User: What surface does this antibody Fv cover on its target, the putative bacterial regulatory protein ENV51_05230?

Target: MSSNNQLINVGFGNIVFASRIVAIAIPNSAPMKRFKEDARESGKLIDVTHGRRTRSIIITDSGHIILSAVQPETISQRIGLEASSL

Starting antibody: VH: QVQLQQSGAELVRPGTSVKVSCKASGYTFTKYNIQWIKQRPGQGLEWIGVIDPKRGITDYNANFKGKATLTADKSSSIVYMQLSSLTSDDSAVYFCARSYRTGTQYLDYWGQGTTLTVSS VL: DVVMTQTPLSLPVSLGDQASISCSSSQSLVDDDDDNKLHWYLQKPGQSPKLLIYKASNRASGVPDRFSGSGSGTYFTLKISRVEAEDLGVYFCSQSWDLPITFGGGTKLEIK

Here is the predicted structure of the unmutated complex.
Amino acid sequence: MSSNNQLINVGFGNIVFASRIVAIAIPNSAPMKRFKEDARESGKLIDVTHGRRTRSIIITDSGHIILSAVQPETISQRIGLEASSL
Amino acid sequence: QVQLQQSGAELVRPGTSVKVSCKASGYTFTKYNIQWIKQRPGQGLEWIGVIDPKRGITDYNANFKGKATLTADKSSSIVYMQLSSLTSDDSAVYFCARSYRTGTQYLDYWGQGTTLTVSS
Amino acid sequence: DVVMTQTPLSLPVSLGDQASISCSSSQSLVDDDDDNKLHWYLQKPGQSPKLLIYKASNRASGVPDRFSGSGSGTYFTLKISRVEAEDLGVYFCSQSWDLPITFGGGTKLEIK
């Protein structure tokens, strides 16, 4: 909890606060498709893939959905590594 | 009237560098990507790379890393492609083309092409 | 890289004929939005390519309805119902499922 403002690179220098991440998912599931569609319709879809294939869907506590070309394991490792070094 | 106007034909010697320009008009320059495509005479199309002109973020085909460098000048709405260490294999027509910054990457408007001839 | 294979390489036709061009990919081009990231371009003689069809079946602005795209996954077809002189040139399919963007080898539509 002491690293609430930890910053995570989610590709191409795009940064998110780790404390604002609710879940990290793969793109090809029916629930994620619905979440992505809902976010697009409400103007809360943030695509930072820059033309690369989406590898992660990052769900934030504000309801924003971030599409990242970084693998979910890599994002999880970045969060987990920071948490273990606390 | 979306338009991509490329610089004129170039005749250059091997081992030199060249810079091709692509001037965008008729749309908000920073809201779209510019992609570059190579076409040898009588040949197919080969993707070189893409630039997001808002942040200068680039990505390259592995075949063109170290060969091509993409830059953008937001104040003039121009994208540049520099090709270095030119050889005869670089002789081709080069196109710039526009795509959306997000979502599906298809090339909705193309420049007229710039012919590069590398000869001794 | 995704390999795109286009057939035929040359398609001789008479004006008014129907034409059909095939494009296959080394892997599925369906994305997580169920869109097929397959696009068609026409390069008329002496011109730059122009977008005809995006996402397999959507005609670009100004493209006549005699052009239609179909297919899904790994196999796609472009059809021209009645070929006109202005349709002559080289047709390319292209994928944007991932970078690098790759193109088919082209199909030259020409008069018999």

Model: It covers a basic loop containing H50, G51, R52 and R53, the nearby R55, and a helix displaying K33, K36 and R40. It also reaches target F12 and N14. Numbering runs sequentially along each chain and follows no antibody scheme. All structures and binding effects here come from computation rather than measurement.

User: Call the best design so far the template. Light-chain D98, in CDR-L3, forms a salt bridge with target R55, rests against R53 and hydrogen-bonds to its backbone. Tell me whether D98→G leaves the antibody binding better or worse than the template.

Model: Far worse, by prediction. No reliable binding pose emerges, probably because glycine has no side chain to hold those arginines.

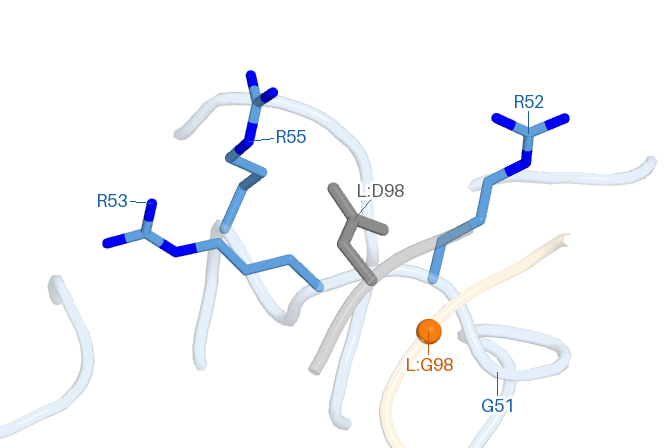
Light-chain D98→G beside target R52, R53 and R55, with the old side chain gray, the new one orange and target residues blue. Throughout, dashed lines are the polar contacts of just the one model drawn; the description keeps to bonds found in a majority of the models.

User: Light-chain D33, in CDR-L1, forms salt bridges with target K36 and R40. What happens if we go with D33→W?

Model: Predicted binding improves, and this mutant becomes the template. Tryptophan lies against target K36, E37, R40 and L45, while light-chain D32 gains a backbone hydrogen bond to K36. Long charged side chains have hydrocarbon stems, and covering them may be worth more here than pairing with their tips.

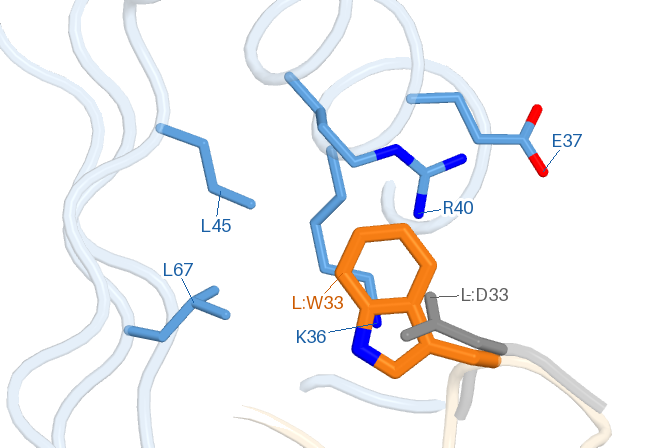
Light-chain D33→W with target K36, E37, R40 and L45.

User: In heavy-chain CDR-H2, R55 hydrogen-bonds to target N14, and I57 touches target F12 and H50. What is the consequence of R55→N with I57→V?

Model: None, as modelled, so the template stays. Valine keeps isoleucine's partners, while asparagine loses N14 and only grazes H50. The bond to N14 seems dispensable.

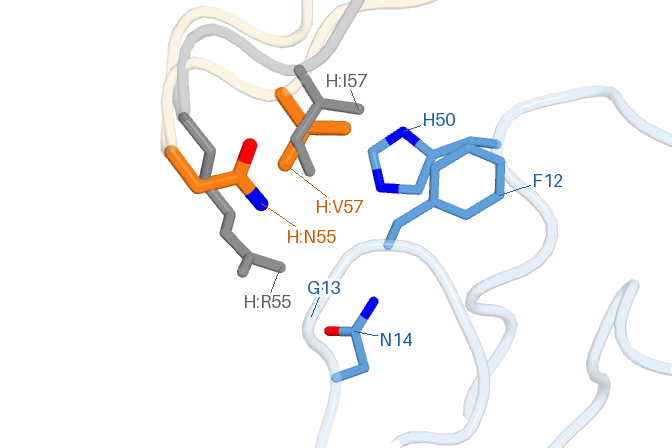
Heavy-chain R55→N and I57→V with target F12, N14 and H50.

User: Heavy-chain D59 forms a salt bridge with target R52, and light-chain L99 sits against G51 and R52. Assume D59→Y and L99→W are introduced. Is binding predicted to drop?

Model: No, it is predicted to rise, and both mutations are kept. Tyrosine lies against R52 and hydrogen-bonds to it, while tryptophan spans target F12, H50, G51 and R52. Heavy-chain D52 also gains a hydrogen bond to H50, and light-chain D98 a salt bridge to R53. The rings probably cover the loop more fully, though this mutant cannot separate their contributions.

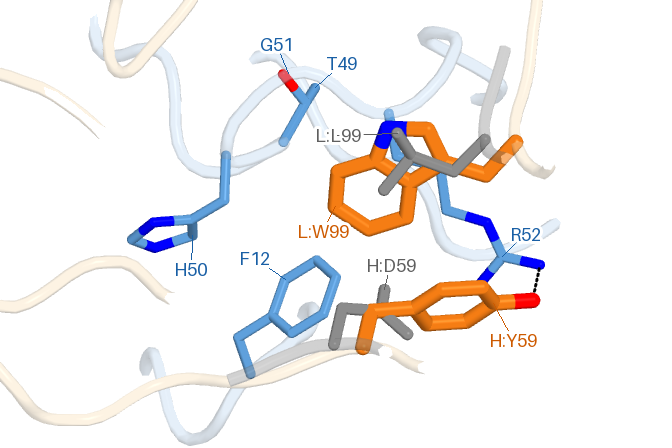
Heavy-chain D59→Y and light-chain L99→W with target F12, H50, G51 and R52.

User: Light-chain D34 touches target K33 and pairs with its charge. Does the D34→Y mutant bind better or worse than the template?

Model: Better, in the prediction, so it carries forward. Tyrosine contacts target S29, A30 and K33 and hydrogen-bonds to the A30 backbone, and light-chain D32 now touches N28. A broader fit at the start of the helix apparently outweighs the lost salt bridge.

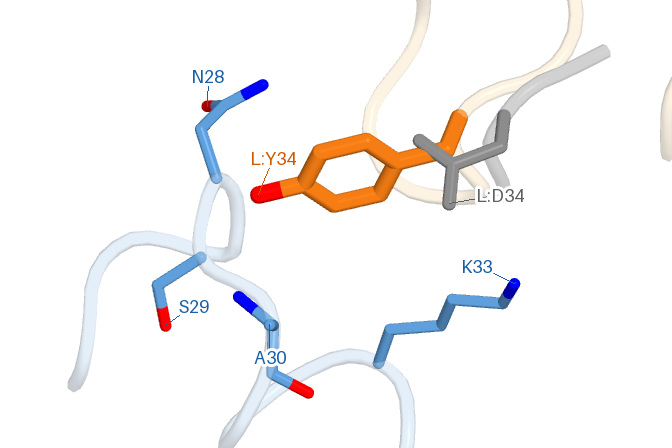
Light-chain D34→Y with target N28, S29, A30 and K33.

User: Heavy-chain Y59 holds target R52, and light-chain W99 covers H50 through R52. What happens with Y59→S and W99→S together?

Model: Computed binding gets much weaker, with no dependable pose. Serines are probably too small to cover the loop, though either mutation could be responsible.

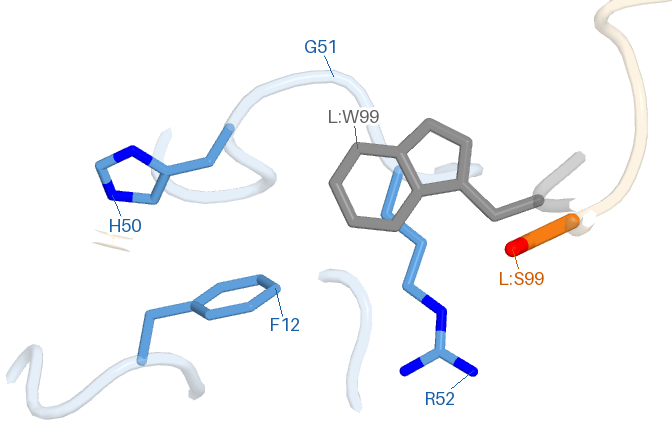
Light-chain W99→S, overlaid on the earlier pose, with target F12, H50, G51 and R52.

User: Take heavy-chain Y59→A alone, removing the ring and hydrogen bond at target R52. What is the consequence?

Model: None, according to the prediction, and the template keeps tyrosine. Alanine makes no lasting target contact. That suggests Y59 contributes little and points to light-chain W99 as the costlier loss in the double serine mutant.

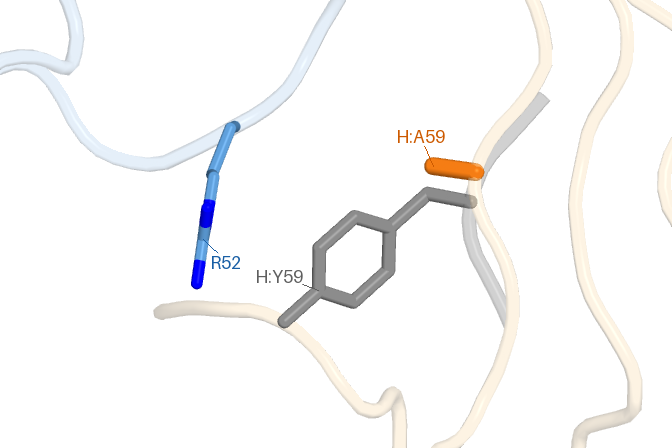
Heavy-chain Y59→A with target R52.

User: Light-chain D98 now pairs with both target R53 and R55. If D98→Q is introduced, is binding predicted to drop?

Model: Yes, it is predicted to drop sharply, and no convincing complex forms. Glutamine can hydrogen-bond but is longer and neutral, so polarity alone seems insufficient here.

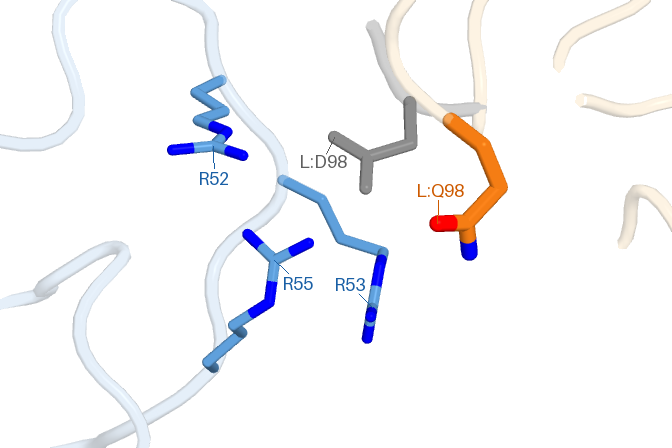
Light-chain D98→Q, overlaid on the earlier pose, with target R52, R53 and R55.

User: Heavy-chain R101, in CDR-H3, shares a backbone-to-backbone hydrogen bond with target G51, while light-chain K37 has no persistent target contact. Tell me whether the mutant with R101→H and K37→D binds the target better or worse than the template does.

Model: Better, as computed, and both join the template. Histidine keeps the backbone bond, the new aspartate finds no steady partner, and heavy-chain N33 gains a hydrogen bond to the target H50 backbone. The mutated residues' own contacts do not explain the gain. Less positive charge facing a basic surface may help.

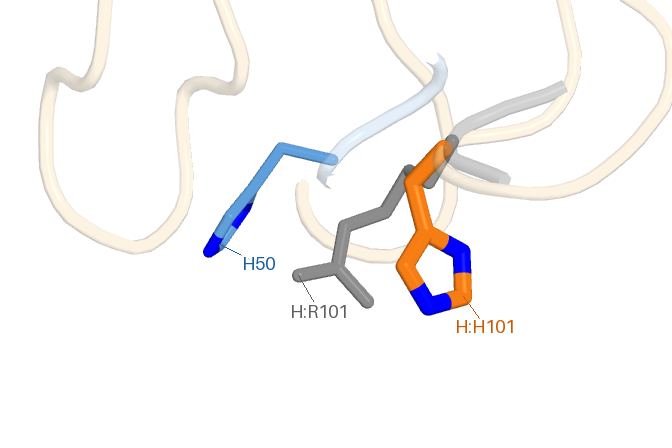
Heavy-chain R101→H with target H50.

User: Light-chain W33 lies across target K36, E37 and R40. What happens if we go with W33→Y?

Model: Predicted binding gets far weaker. Tyrosine reaches only K36, and its light-chain neighbours loosen: D32 loses its N28 contact and backbone bond to K36, and Y34 loses S29. The larger indole ring seems to seat this whole stretch of CDR-L1.

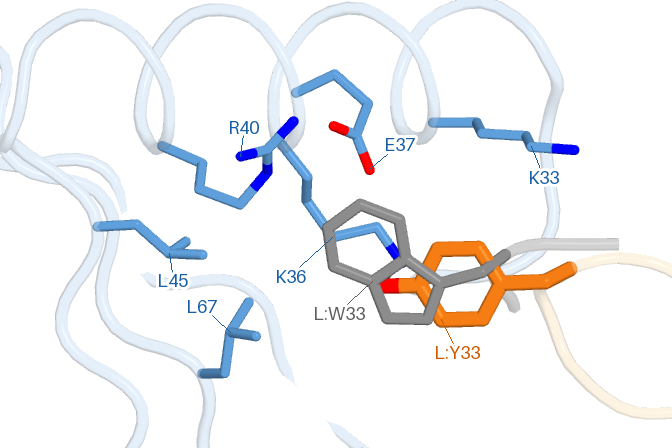
Light-chain W33→Y with target K36, E37 and R40.

User: Light-chain W33 covers that helix, and light-chain D98 now pairs with target R52, R53 and R55. Describe the consequence of W33→K plus D98→G.

Model: Decline, and a large one in the prediction. No trustworthy pose remains. Lysine may be repelled by the basic helix, but losing D98 could be enough, as it is in the starting antibody.

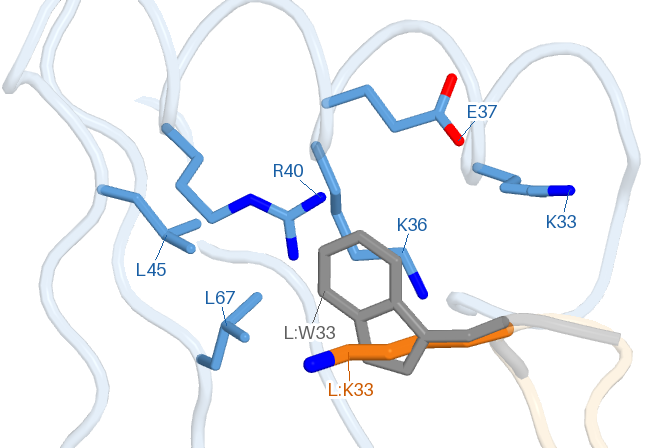
Light-chain W33→K, overlaid on the earlier pose, with target K36, E37 and R40.

User: Light-chain D32 touches target P27 and N28 and holds K36 by a salt bridge and a backbone bond. Assume D32→P comes with light-chain D98→T at the arginine cluster. Is binding predicted to drop?

Model: Yes, a steep drop is predicted. Proline touches target P27 and R53 and makes a backbone bond with N28, while threonine merely brushes R53. Light-chain W33 shifts from target E37 and R40 toward P27 and K33, and light-chain W99 loses H50. Removing both acids probably lets the interface slip.

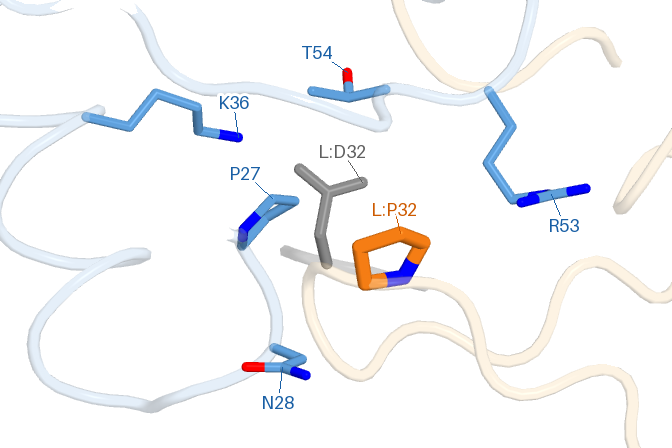
Light-chain D32→P with target P27, N28, K36 and R53.

User: Heavy-chain R55 and Y59 hydrogen-bond to target N14 and R52, respectively. Is R55→N with Y59→E better or worse than the template?

Model: Much worse, as modelled, although glutamate forms a salt bridge with R52. Asparagine only skims H50. Heavy-chain N33 loses its bond to H50, and light-chain D32 and W99 lose N28 and F12, respectively. Earlier mutants tolerate R55→N or loss of the tyrosine, so the trouble may be glutamate itself or the combination in this template.

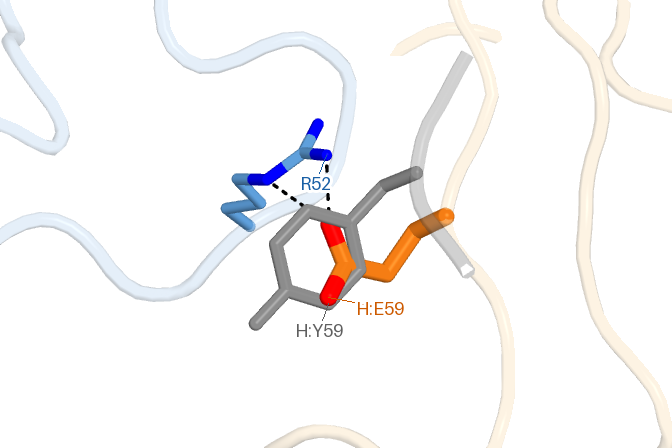
Heavy-chain Y59→E with target R52.

User: What happens with light-chain D98→K, replacing the acid that pairs with target R52, R53 and R55?

Model: Binding is expected to weaken greatly, and the antibody finds no reliable placement. A positive charge among arginines probably turns attraction into repulsion.

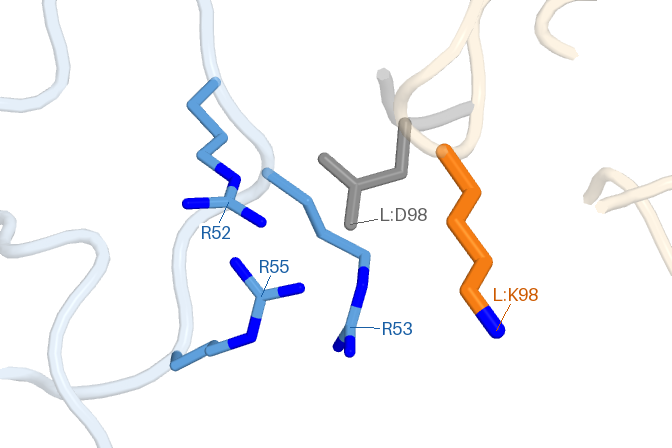
Light-chain D98→K, overlaid on the earlier pose, with target R52, R53 and R55.

User: Light-chain D32 pairs with target K36, and light-chain D98 with those arginines. What is your word for D32→S plus D98→P?

Model: Decline, predicted to be severe, with no credible pose. Both charges vanish, and proline may distort CDR-L3. The cost of D32→S alone remains unknown.

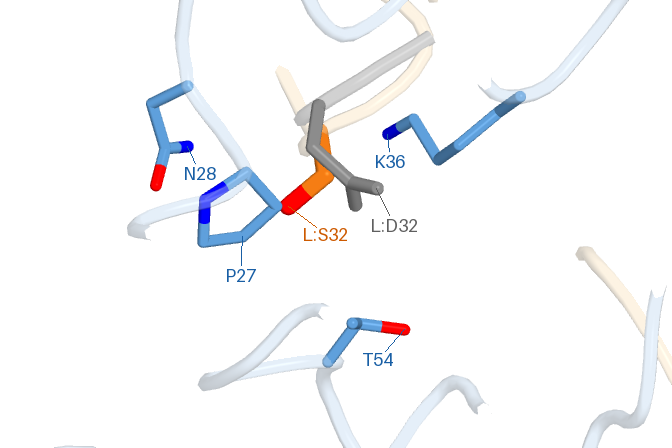
Light-chain D32→S, overlaid on the earlier pose, with target P27, N28 and K36.

User: Light-chain W33 covers the target helix, and light-chain W99 covers F12 and H50 through R52. Assume the reversions W33→D and W99→L. Is binding predicted to drop?

Model: Yes, it is predicted to fall a long way, leaving no well-defined pose. The other retained mutations apparently cannot make up for losing both broad rings.

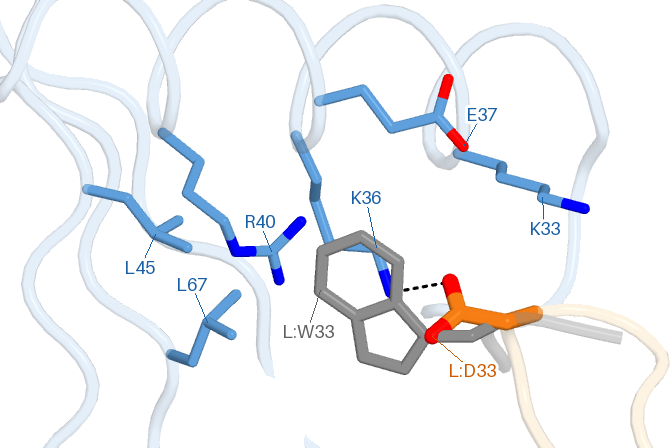
Light-chain W33→D with target K36, E37 and R40.

User: Light-chain W99 spans that same patch of target F12 and H50 through R52. With W99→Y, does the antibody bind better or worse than the template?

Model: Far worse, by prediction. Tyrosine keeps G51 and R52 but misses F12 and H50. Heavy-chain N33 and Y59 lose their hydrogen bonds to the target, and light-chain D32 loses N28. A single ring seems too small to span the patch.

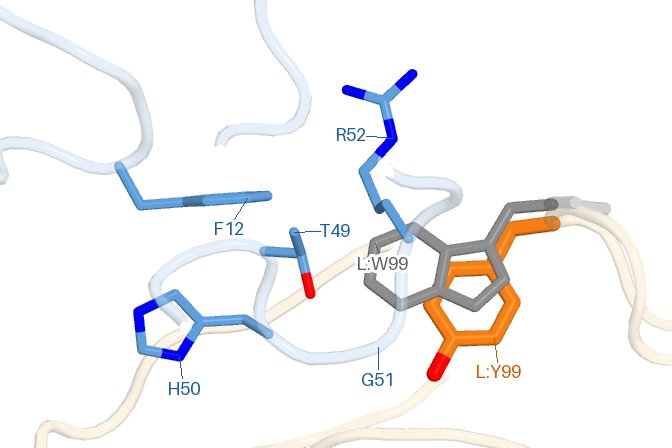
Light-chain W99→Y with target F12, H50, G51 and R52.

User: Which design comes out best overall?

Model: The template carrying heavy-chain D59→Y and R101→H with light-chain D33→W, D34→Y, K37→D and L99→W. It is predicted to bind far better than the starting antibody, with a confidently modelled interface.

Its sequence: VH: QVQLQQSGAELVRPGTSVKVSCKASGYTFTKYNIQWIKQRPGQGLEWIGVIDPKRGITYYNANFKGKATLTADKSSSIVYMQLSSLTSDDSAVYFCARSYHTGTQYLDYWGQGTTLTVSS VL: DVVMTQTPLSLPVSLGDQASISCSSSQSLVDDWYDNDLHWYLQKPGQSPKLLIYKASNRASGVPDRFSGSGSGTYFTLKISRVEAEDLGVYFCSQSWDWPITFGGGTKLEIK

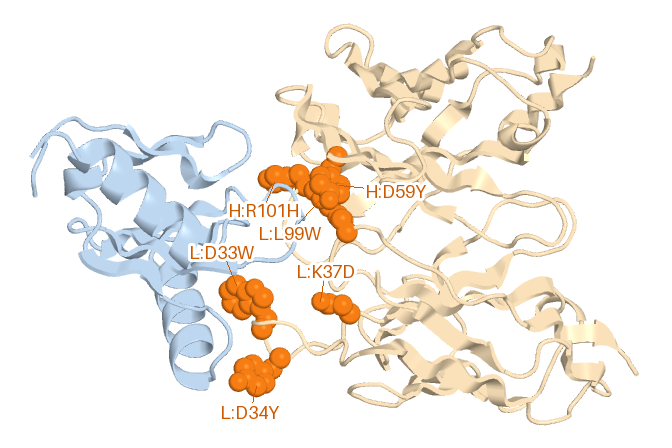
The whole final complex, with the target pale blue, the antibody pale orange and side chains that differ from the start as orange spheres.

User: What does this target want from a binder?

Model: The predictions favor an interface carried by three light-chain residues: a short acid, D98, among target R52, R53 and R55; W33 across the helix at K36, E37 and R40; and W99 over F12 and H50 through R52. They also favor light-chain Y34 at the start of the helix, and heavy-chain H101 together with light-chain D37, perhaps for their lower positive charge. Heavy-chain positions 55, 57 and 59 look more tolerant, although asparagine at 55 with glutamate at 59 fares poorly.

The predictions argue against replacing light-chain D98 or shrinking either tryptophan, even to tyrosine. Nor does every basic target residue call for an acid: along the helix, broad aromatic contact gives better predicted binding than salt bridges.